# Designing a nanobody against UPF0250 protein E2O54_03995

The target, from a Gammaproteobacteria bacterium: MSDQQSPRIEFPCDYPIKIVGENRADFITKVVEVTRRHAPEVTLAQVRVRNSREGNYASVTITIRATGEAQLKRLHADLQTYAAVRLVL

The starting nanobody: QVQLQESGGGLVQAGGSLRLSCAASGTISSIALAGWYRQAPGKERELVASILGSGGAYYADSVKGRFTISRDNAKNTVYLQMNSLKPEDTAVYYCAVLVFLRSSGGYYEDYWGQGTQVTVSS

Structure prediction before any mutation:
């Protein structure tokens, strides 16, 4: 019985990655820096920030030109190593 | 509130140089990410160059080797040095920044300048 088939992602594609983390002055700089190791084209145009209502967290969406699942997995893992990152979707 | 003051645009002959400045005023804790974009008549706005708060730079292919983005953190100012200008560089150039503001416990916000005209004649 198979009931967990996900649609395959066709690469290359524009892939939005959501990162939630601590609302601090270096959060976005560090997250973009890490992301650029995997997707060097990322600039302000690909970055969208939302602050939490109480100001405790910032949510950033970075849209990259994803080239494959291996790239996404490495980026996800790399982002998770930054202590200020709380969640990567 | 943050305001961006763009300067350094103007008319220049092909092969010439200009230096654009974008000074951010207000109660800014830091500039996380900044960039220069340009829009020629009838075209969509496009990236020229981008710089991280930590200093890493990225350039559009059309300007690599000719343009240099830099920043002065003490002055909250971003610069674009444009050398070897060509007529196809003619556009309105916009500064954009993503800043961290300390008011109200801190938050991120992006700001765009009003634009400065760069015209490169043959």
């Amino acid at each position: 019985m198979s009931d967990q088939q996900s649609p395959r992602i066709e690469f290359p594609c524009d892939y939005p990655i959501k990162i939630v983390g601590e609302n601090r002055a270096d959060f976005i700089t560090k997250v973009v820096e890490v992301t650029r190791r995997h997707a060097p084209e990322v600039t302000l145009a690909q970055v969208r920030v939302r602050n939490s209502r109480e100001g405790n967290y910032a949510s950033v969406t970075i849209t990259i030109r994803a080239t494959g699942e291996a790239q996404l997995k490495r980026l996800h893992a790399d982002l998770q190593t930054y202590a200020a990152v709380r969640l990567v979707l | 509130q943050v305001q961006l003051q763009e300067s350094g645009g103007g008319l220049v002959q092909a092969g010439g140089s200009l230096r654009l400045s974008c000074a951010a005023s207000g109660t800014i804790s830091s500039i996380a990410l900044a960039g220069w974009y340009r829009q020629a008549p009838g075209k969509e706005r496009e990236l020229v160059a981008s710089i991280l708060g930590s200093g890493g730079a990225y350039y559009a292919d059309s300007v690599k080797g000719r343009f240099t983005i830099s920043r002065d953190n003490a002055k909250n100012t971003v610069y674009l040095q444009m050398n070897s200008l060509k007529p196809e560089d003619t556009a309105v150039y916009y500064c954009a920044v993503l800043v961290f503001l300390r008011s109200s416990g801190g938050y991120y916000e992006d700001y765009w300048g009003q634009g400065t005209q760069v015209t490169v004649s043959s």

The site spans a target helix (D26 to R36), the loop before it (N23 to A25), the stretch from V42 to N51, and A58 on a strand. Numbering runs sequentially along each chain, rather than by an antibody scheme. Residues belong to the binder unless labelled as the target's. All structures here are modeled, so read every effect on binding as a prediction.

Each candidate is built from, and compared with, the best so far: the working design.

## Candidate 1

What do L52W, G53E and G56S in CDR2 do to the predicted strength of the complex? They weaken it greatly. L52 lies against target V32, E33 and R36, with the glycines nearby, but the candidate has no reliable pose. Crowding is possible, though no single change can be blamed.

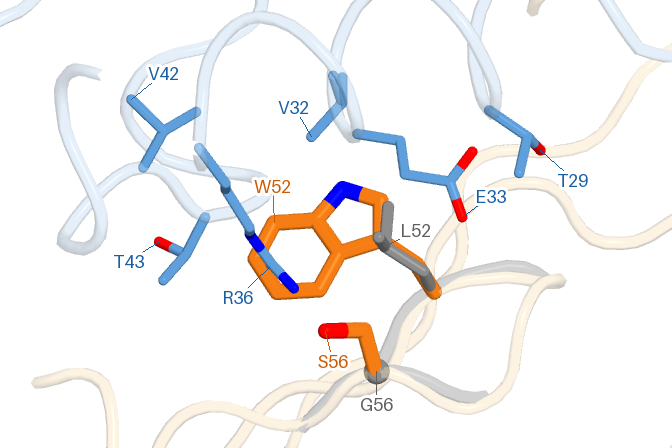
L52W and G56S overlaid on the earlier pose near target V32, E33 and R36, with old side chains gray, new ones orange and target residues blue. Throughout, dashed lines are the polar contacts of just the one model drawn; a bond that most other predictions lack is treated as absent in the text.

## Candidate 2

Is it correct that G105Y, G106T and Y107T in CDR3 improve predicted binding? No, it falls sharply. G106's backbone hydrogen-bonds to target N23, and Y107 rests on target N51. The candidate finds no convincing placement, perhaps because the loop loses glycine's flexibility.

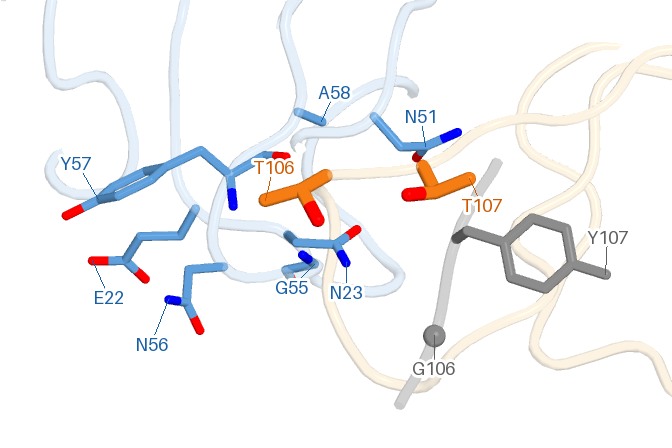
G106T and Y107T overlaid on the earlier pose near target N23 and N51.

## Candidate 3

With L33A in CDR1, L52Y in CDR2 and F100Y in CDR3, should binding hold, rise or fall? It is expected to fall steeply. The original residues cover target L44, the helix, and target R24 and A25, respectively. The candidate's pose is uncertain, leaving the cause open.

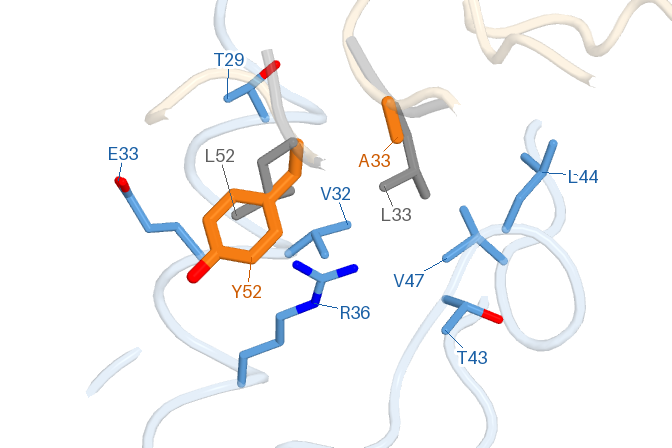
L52Y and L33A overlaid on the earlier pose near target V32, R36 and L44.

## Candidate 4

Does F100Y alone make a better binder? Yes, it is predicted to. The ring still covers target R24 and A25, and now also meets target N23, forming a hydrogen bond that probably explains the gain. This becomes the working design, and suggests that candidate 3's trouble involves its other changes.

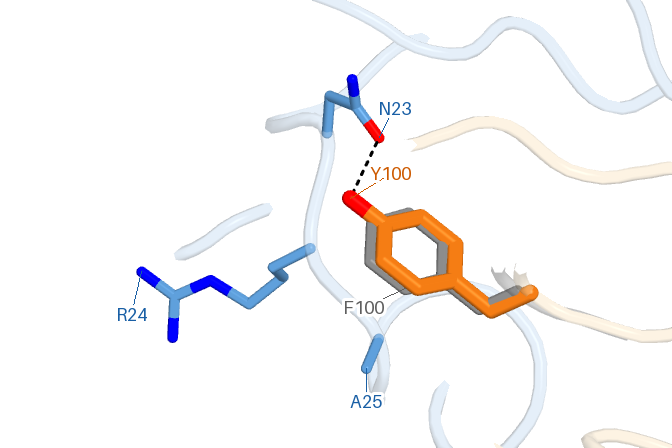
F100Y beside target N23, R24 and A25.

## Candidate 5

Should L52D bind worse than the working design? Yes, in the model. Aspartate forms a salt bridge with target R36 but gives up leucine's packing along the helix, and A32's backbone loses its hydrogen bond to target T29. An exposed charge pair apparently cannot replace that nonpolar cover.

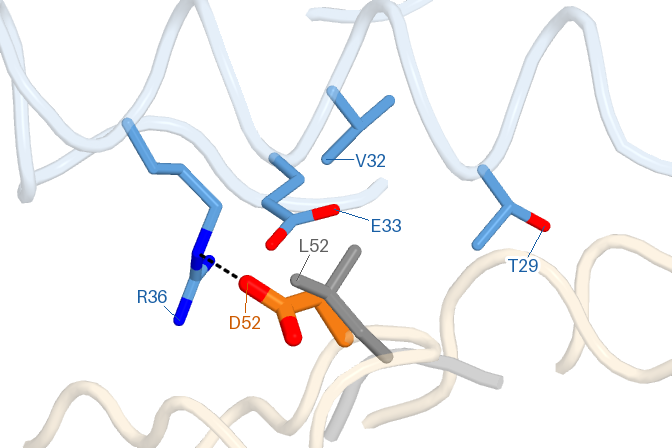
L52D beside target T29, V32, E33 and R36.

## Candidate 6

What do S54I in CDR2, with G105R and Y107F in CDR3, do to predicted binding? They weaken it greatly. I54 gains packing on target T29, R105's backbone bonds to target N23, and F107 stays on target N51. Framework Y37 loses a hydrogen bond to target L44's backbone, and Y100 loses packing on target N23, but these losses hardly explain so large a drop.

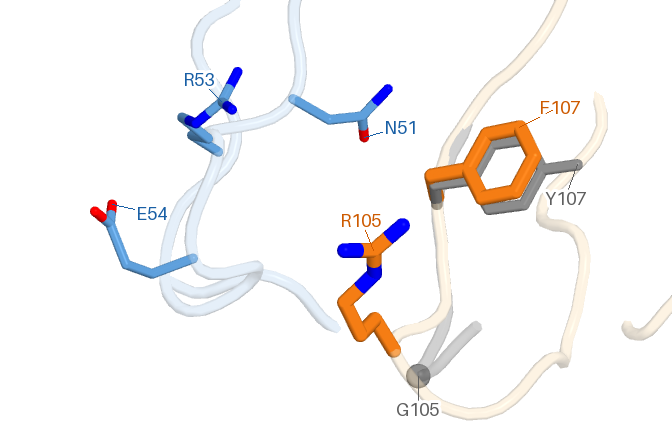
G105R and Y107F near target N51, R53 and E54.

## Candidate 7

Is it right to expect Y100V to outperform the working design? No, its predicted binding is far poorer, with no trustworthy pose. Valine probably lacks the reach to cover target R24 and A25 as either aromatic ring does, and it has no hydroxyl for target N23.

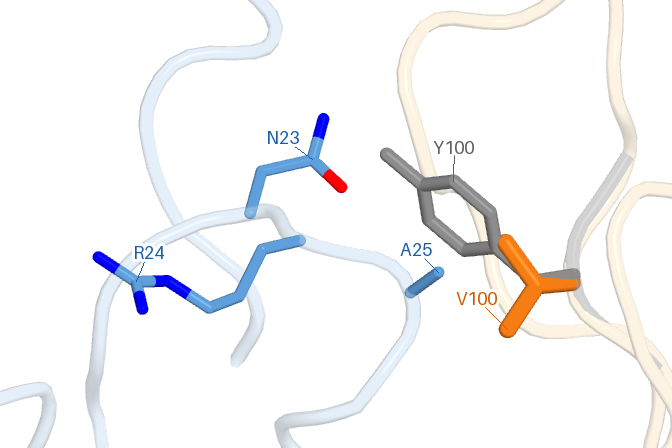
Y100V overlaid on the earlier pose near target N23, R24 and A25.

## Candidate 8

Is G56D in CDR2 expected to keep, gain or lose binding? It is likely to lose some. Like glycine, aspartate only grazes target R36. L33 and Y58 gain packing, but Y37's hydrogen bonds to target T43 and L44 disappear, as does S50's to target R36. The interface seems to shift unfavorably.

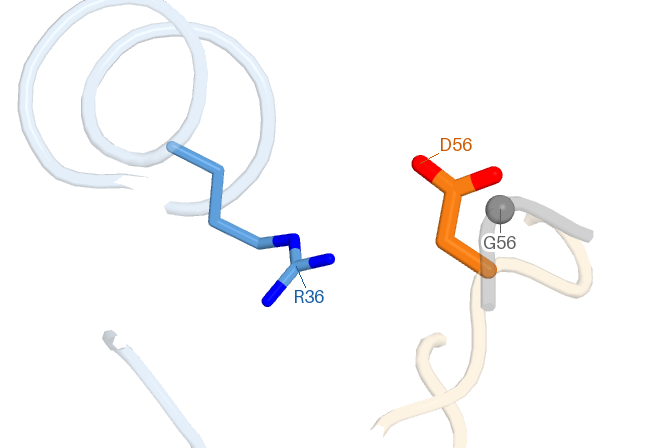
G56D near target R36.

## Candidate 9

Does Y108L in CDR3 make a better binder? No, a much poorer one is predicted. Tyrosine packs against target I28, V49 and A58 and hydrogen-bonds to the target backbone at R24, A25, F27 and I28. With leucine no dependable pose emerges, suggesting that this pocket needs more than a nonpolar filler.

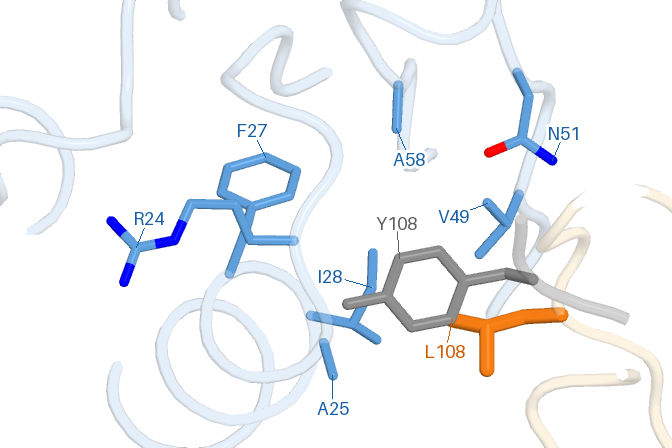
Y108L near target R24, A25, F27, I28, V49 and A58.

## Candidate 10

Should A32D in CDR1, with Y100R and Y108L, bind worse? Yes, far worse by prediction, and without a settled pose. The changes replace an alanine against target I28 and both tyrosines at the target's N23 loop. Y108L is damaging alone, so the others cannot be judged.

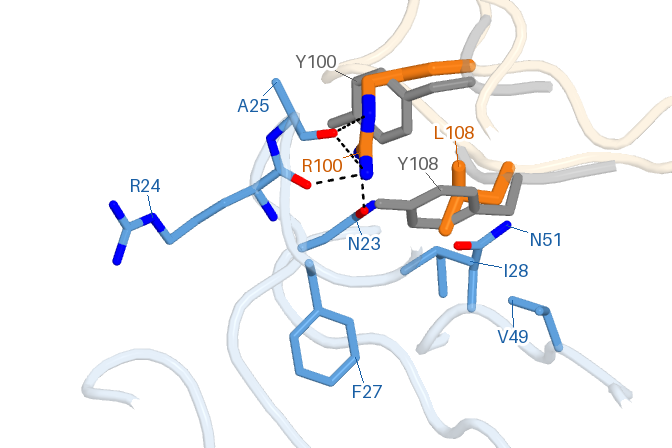
Y108L and Y100R near target N23, R24, A25 and I28.

## Candidate 11

What does G53S in CDR2 do to the modeled complex? It weakens it. Serine hydrogen-bonds to target T29, which glycine only brushes, and Y58 gains packing on target T43. These contacts do not explain the loss; the loop may prefer glycine's backbone freedom.

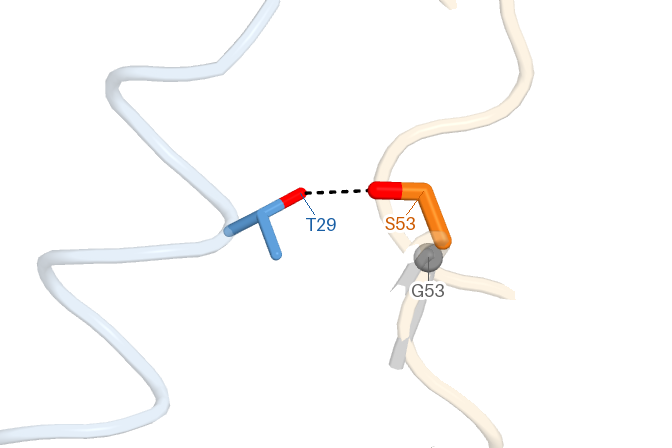
G53S beside target T29.

## Candidate 12

Is it correct that L52F, with V99A and E109S in CDR3, improves predicted binding? Correct, and all three carry forward. F52 keeps target V32 and R36, trading target T29 and E33 for T43. L33 and Y58 gain packing, while A32 and Y37 lose hydrogen bonds. Positions 99 and 109 make no lasting target contact before or after, so the ring is a plausible contributor, though its effect is not isolated.

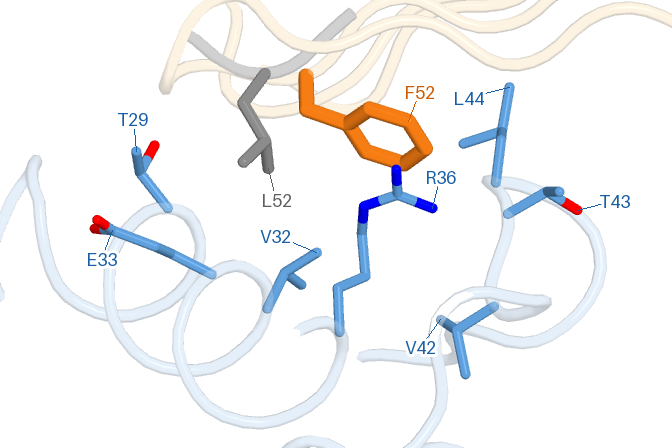
L52F among target V32, R36 and T43.

## Candidate 13

Should A34I in CDR1 keep, gain or lose binding? A loss is predicted. Isoleucine, like alanine, only skims target L44. S30 gains a hydrogen bond to target A25's backbone and Y100 packs on target N23, so the contacts leave the decline unexplained.

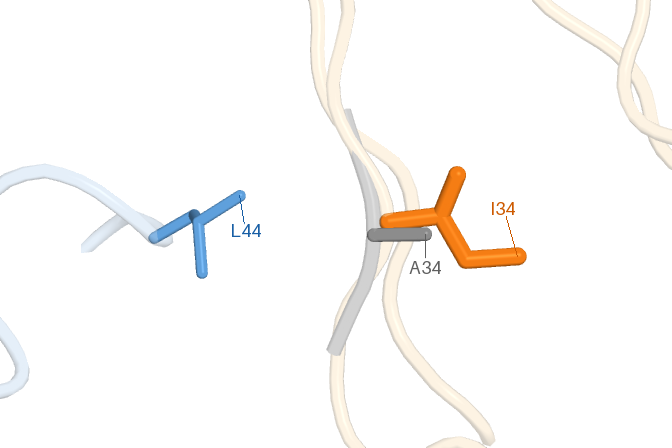
A34I near target L44.

## Candidate 14

Do S50T in CDR2, with L98N and Y108F in CDR3, make a better binder? No, predicted binding is on par, and the working design stays. T50 gains packing and a backbone partner for hydrogen bonding at target L44, while N98 loosens leucine's contact with target V49. F108 loses tyrosine's hydrogen bonds but stays in the pocket. Gains may offset losses, and the ring seems to preserve the pose.

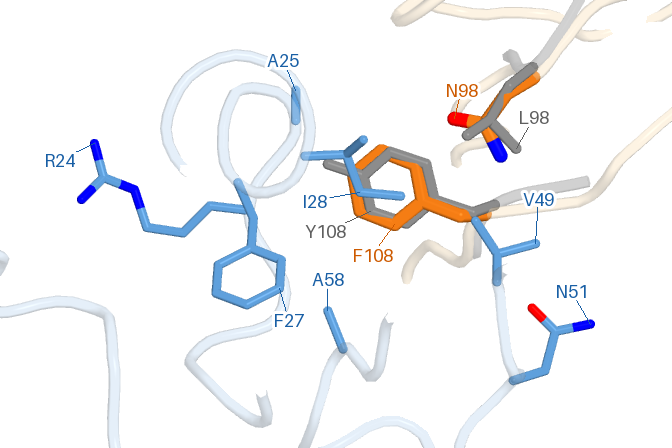
Y108F and L98N near target F27, I28, V49 and A58.

## Candidate 15

Should F52L and A57Y in CDR2, with Y108I, bind worse? Yes, much worse in the model, with no credible pose. A57 scarcely meets target R36, and leucine at 52 is tolerated in earlier designs. Losing the ring at 108 is the likeliest cause, though it is not tested separately here.

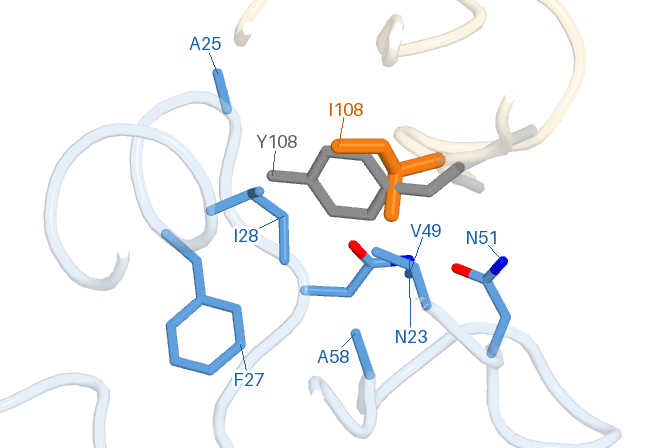
Y108I near target F27, I28, V49 and A58.

## Candidate 16

What do F52W, Y107F and Y108I do to predicted binding? They weaken it severely, and the pose is unresolved. Y107 is by now only lightly in touch with target N23 and N51. Suspicion falls on the missing ring at 108, and perhaps on tryptophan's bulk against the helix.

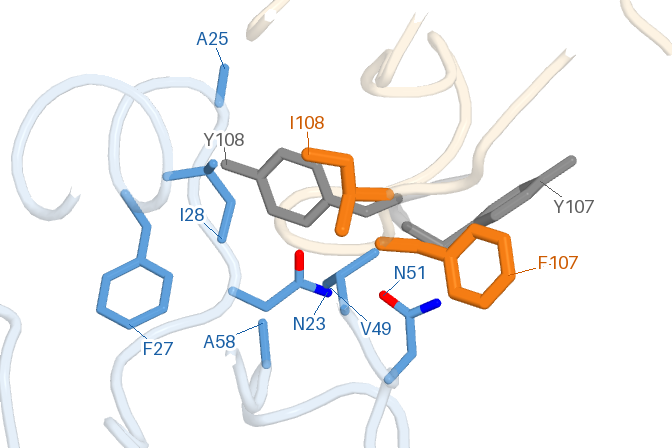
Y108I and Y107F overlaid on the earlier pose near target N23, I28 and N51.

## Candidate 17

Is it right to expect L98I to outperform the working design? Yes, it is predicted to, and it carries forward. Leucine packs only on target V49, whereas isoleucine also reaches target L44 and V47, so its branching seems to suit this nonpolar patch. S50 now hydrogen-bonds to target L44's backbone and S109 to target N51, although Y108 loses contact with target V49 and N51.

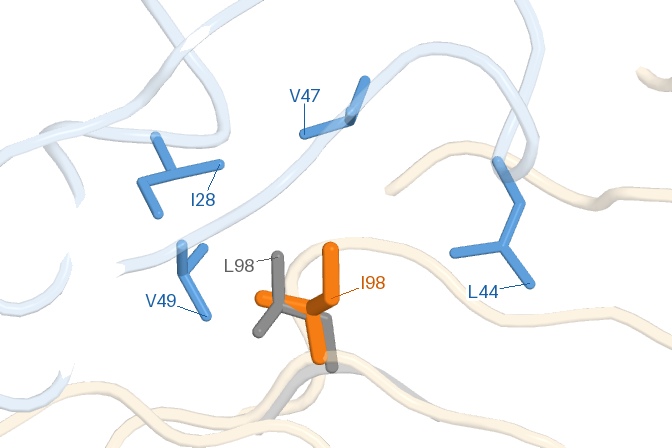
L98I among target I28, L44, V47 and V49.

## Candidate 18

With A32D, G106P and Y108F, should binding hold, rise or fall? It is expected to fall. D32 adds hydrogen bonds to target T29, and P106 adds packing on target N23. F108 fills the pocket without tyrosine's bonds to the target backbone. That loss may matter, but candidate 14 tolerates it, so the blame is uncertain.

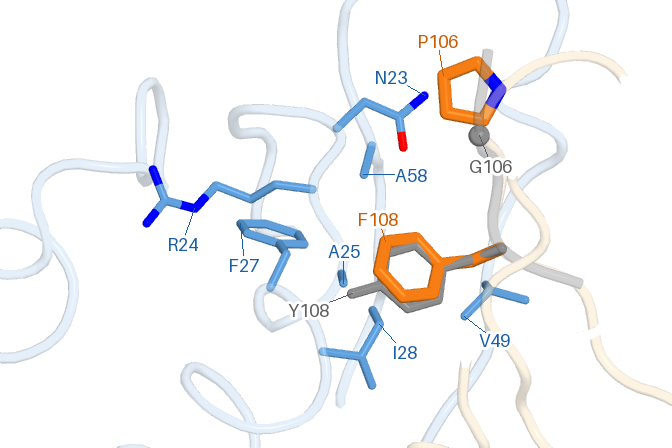
Y108F and G106P near target N23, F27, I28 and A58.

## What this target wants

The best design is candidate 17, carrying L52F, L98I, V99A, F100Y and E109S. Its modeled interface is confident, and its predicted binding is far better than the starting nanobody's.

Its sequence: QVQLQESGGGLVQAGGSLRLSCAASGTISSIALAGWYRQAPGKERELVASIFGSGGAYYADSVKGRFTISRDNAKNTVYLQMNSLKPEDTAVYYCAVIAYLRSSGGYYSDYWGQGTQVTVSS

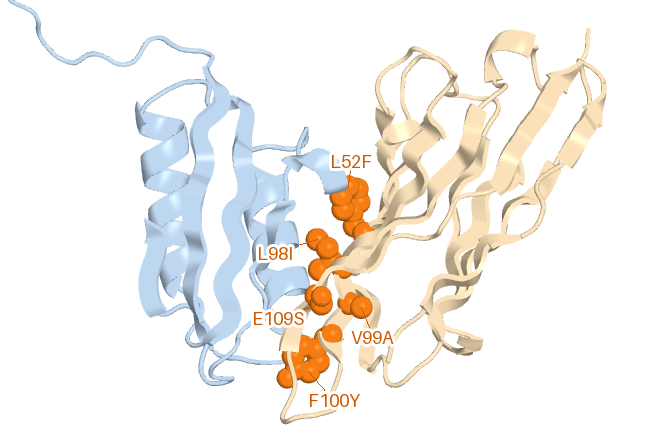
The final complex, with the target pale blue, the binder pale orange and changed side chains as orange spheres.

The predictions favor aromatic rings in CDR3. At 108, tyrosine fills the pocket by target F27, I28 and A58 while bonding to the backbone; phenylalanine can hold the pose, but no candidate with leucine or isoleucine does. At 100, tyrosine covers target R24 and A25 and bonds to target N23.

They also favor nonpolar packing: isoleucine at 98 against target L44, V47 and V49, supported by L33 and Y37, and phenylalanine or leucine at 52 near target R36.

The changes to avoid, by these predictions, are aspartate at 52 or 56, serine at 53, isoleucine at 34 and valine at 100. Tryptophan or tyrosine at 52 and replacements for G105 or G106 are suspect, though tried only in combination. An added hydrogen bond or salt bridge does not by itself promise better predicted binding.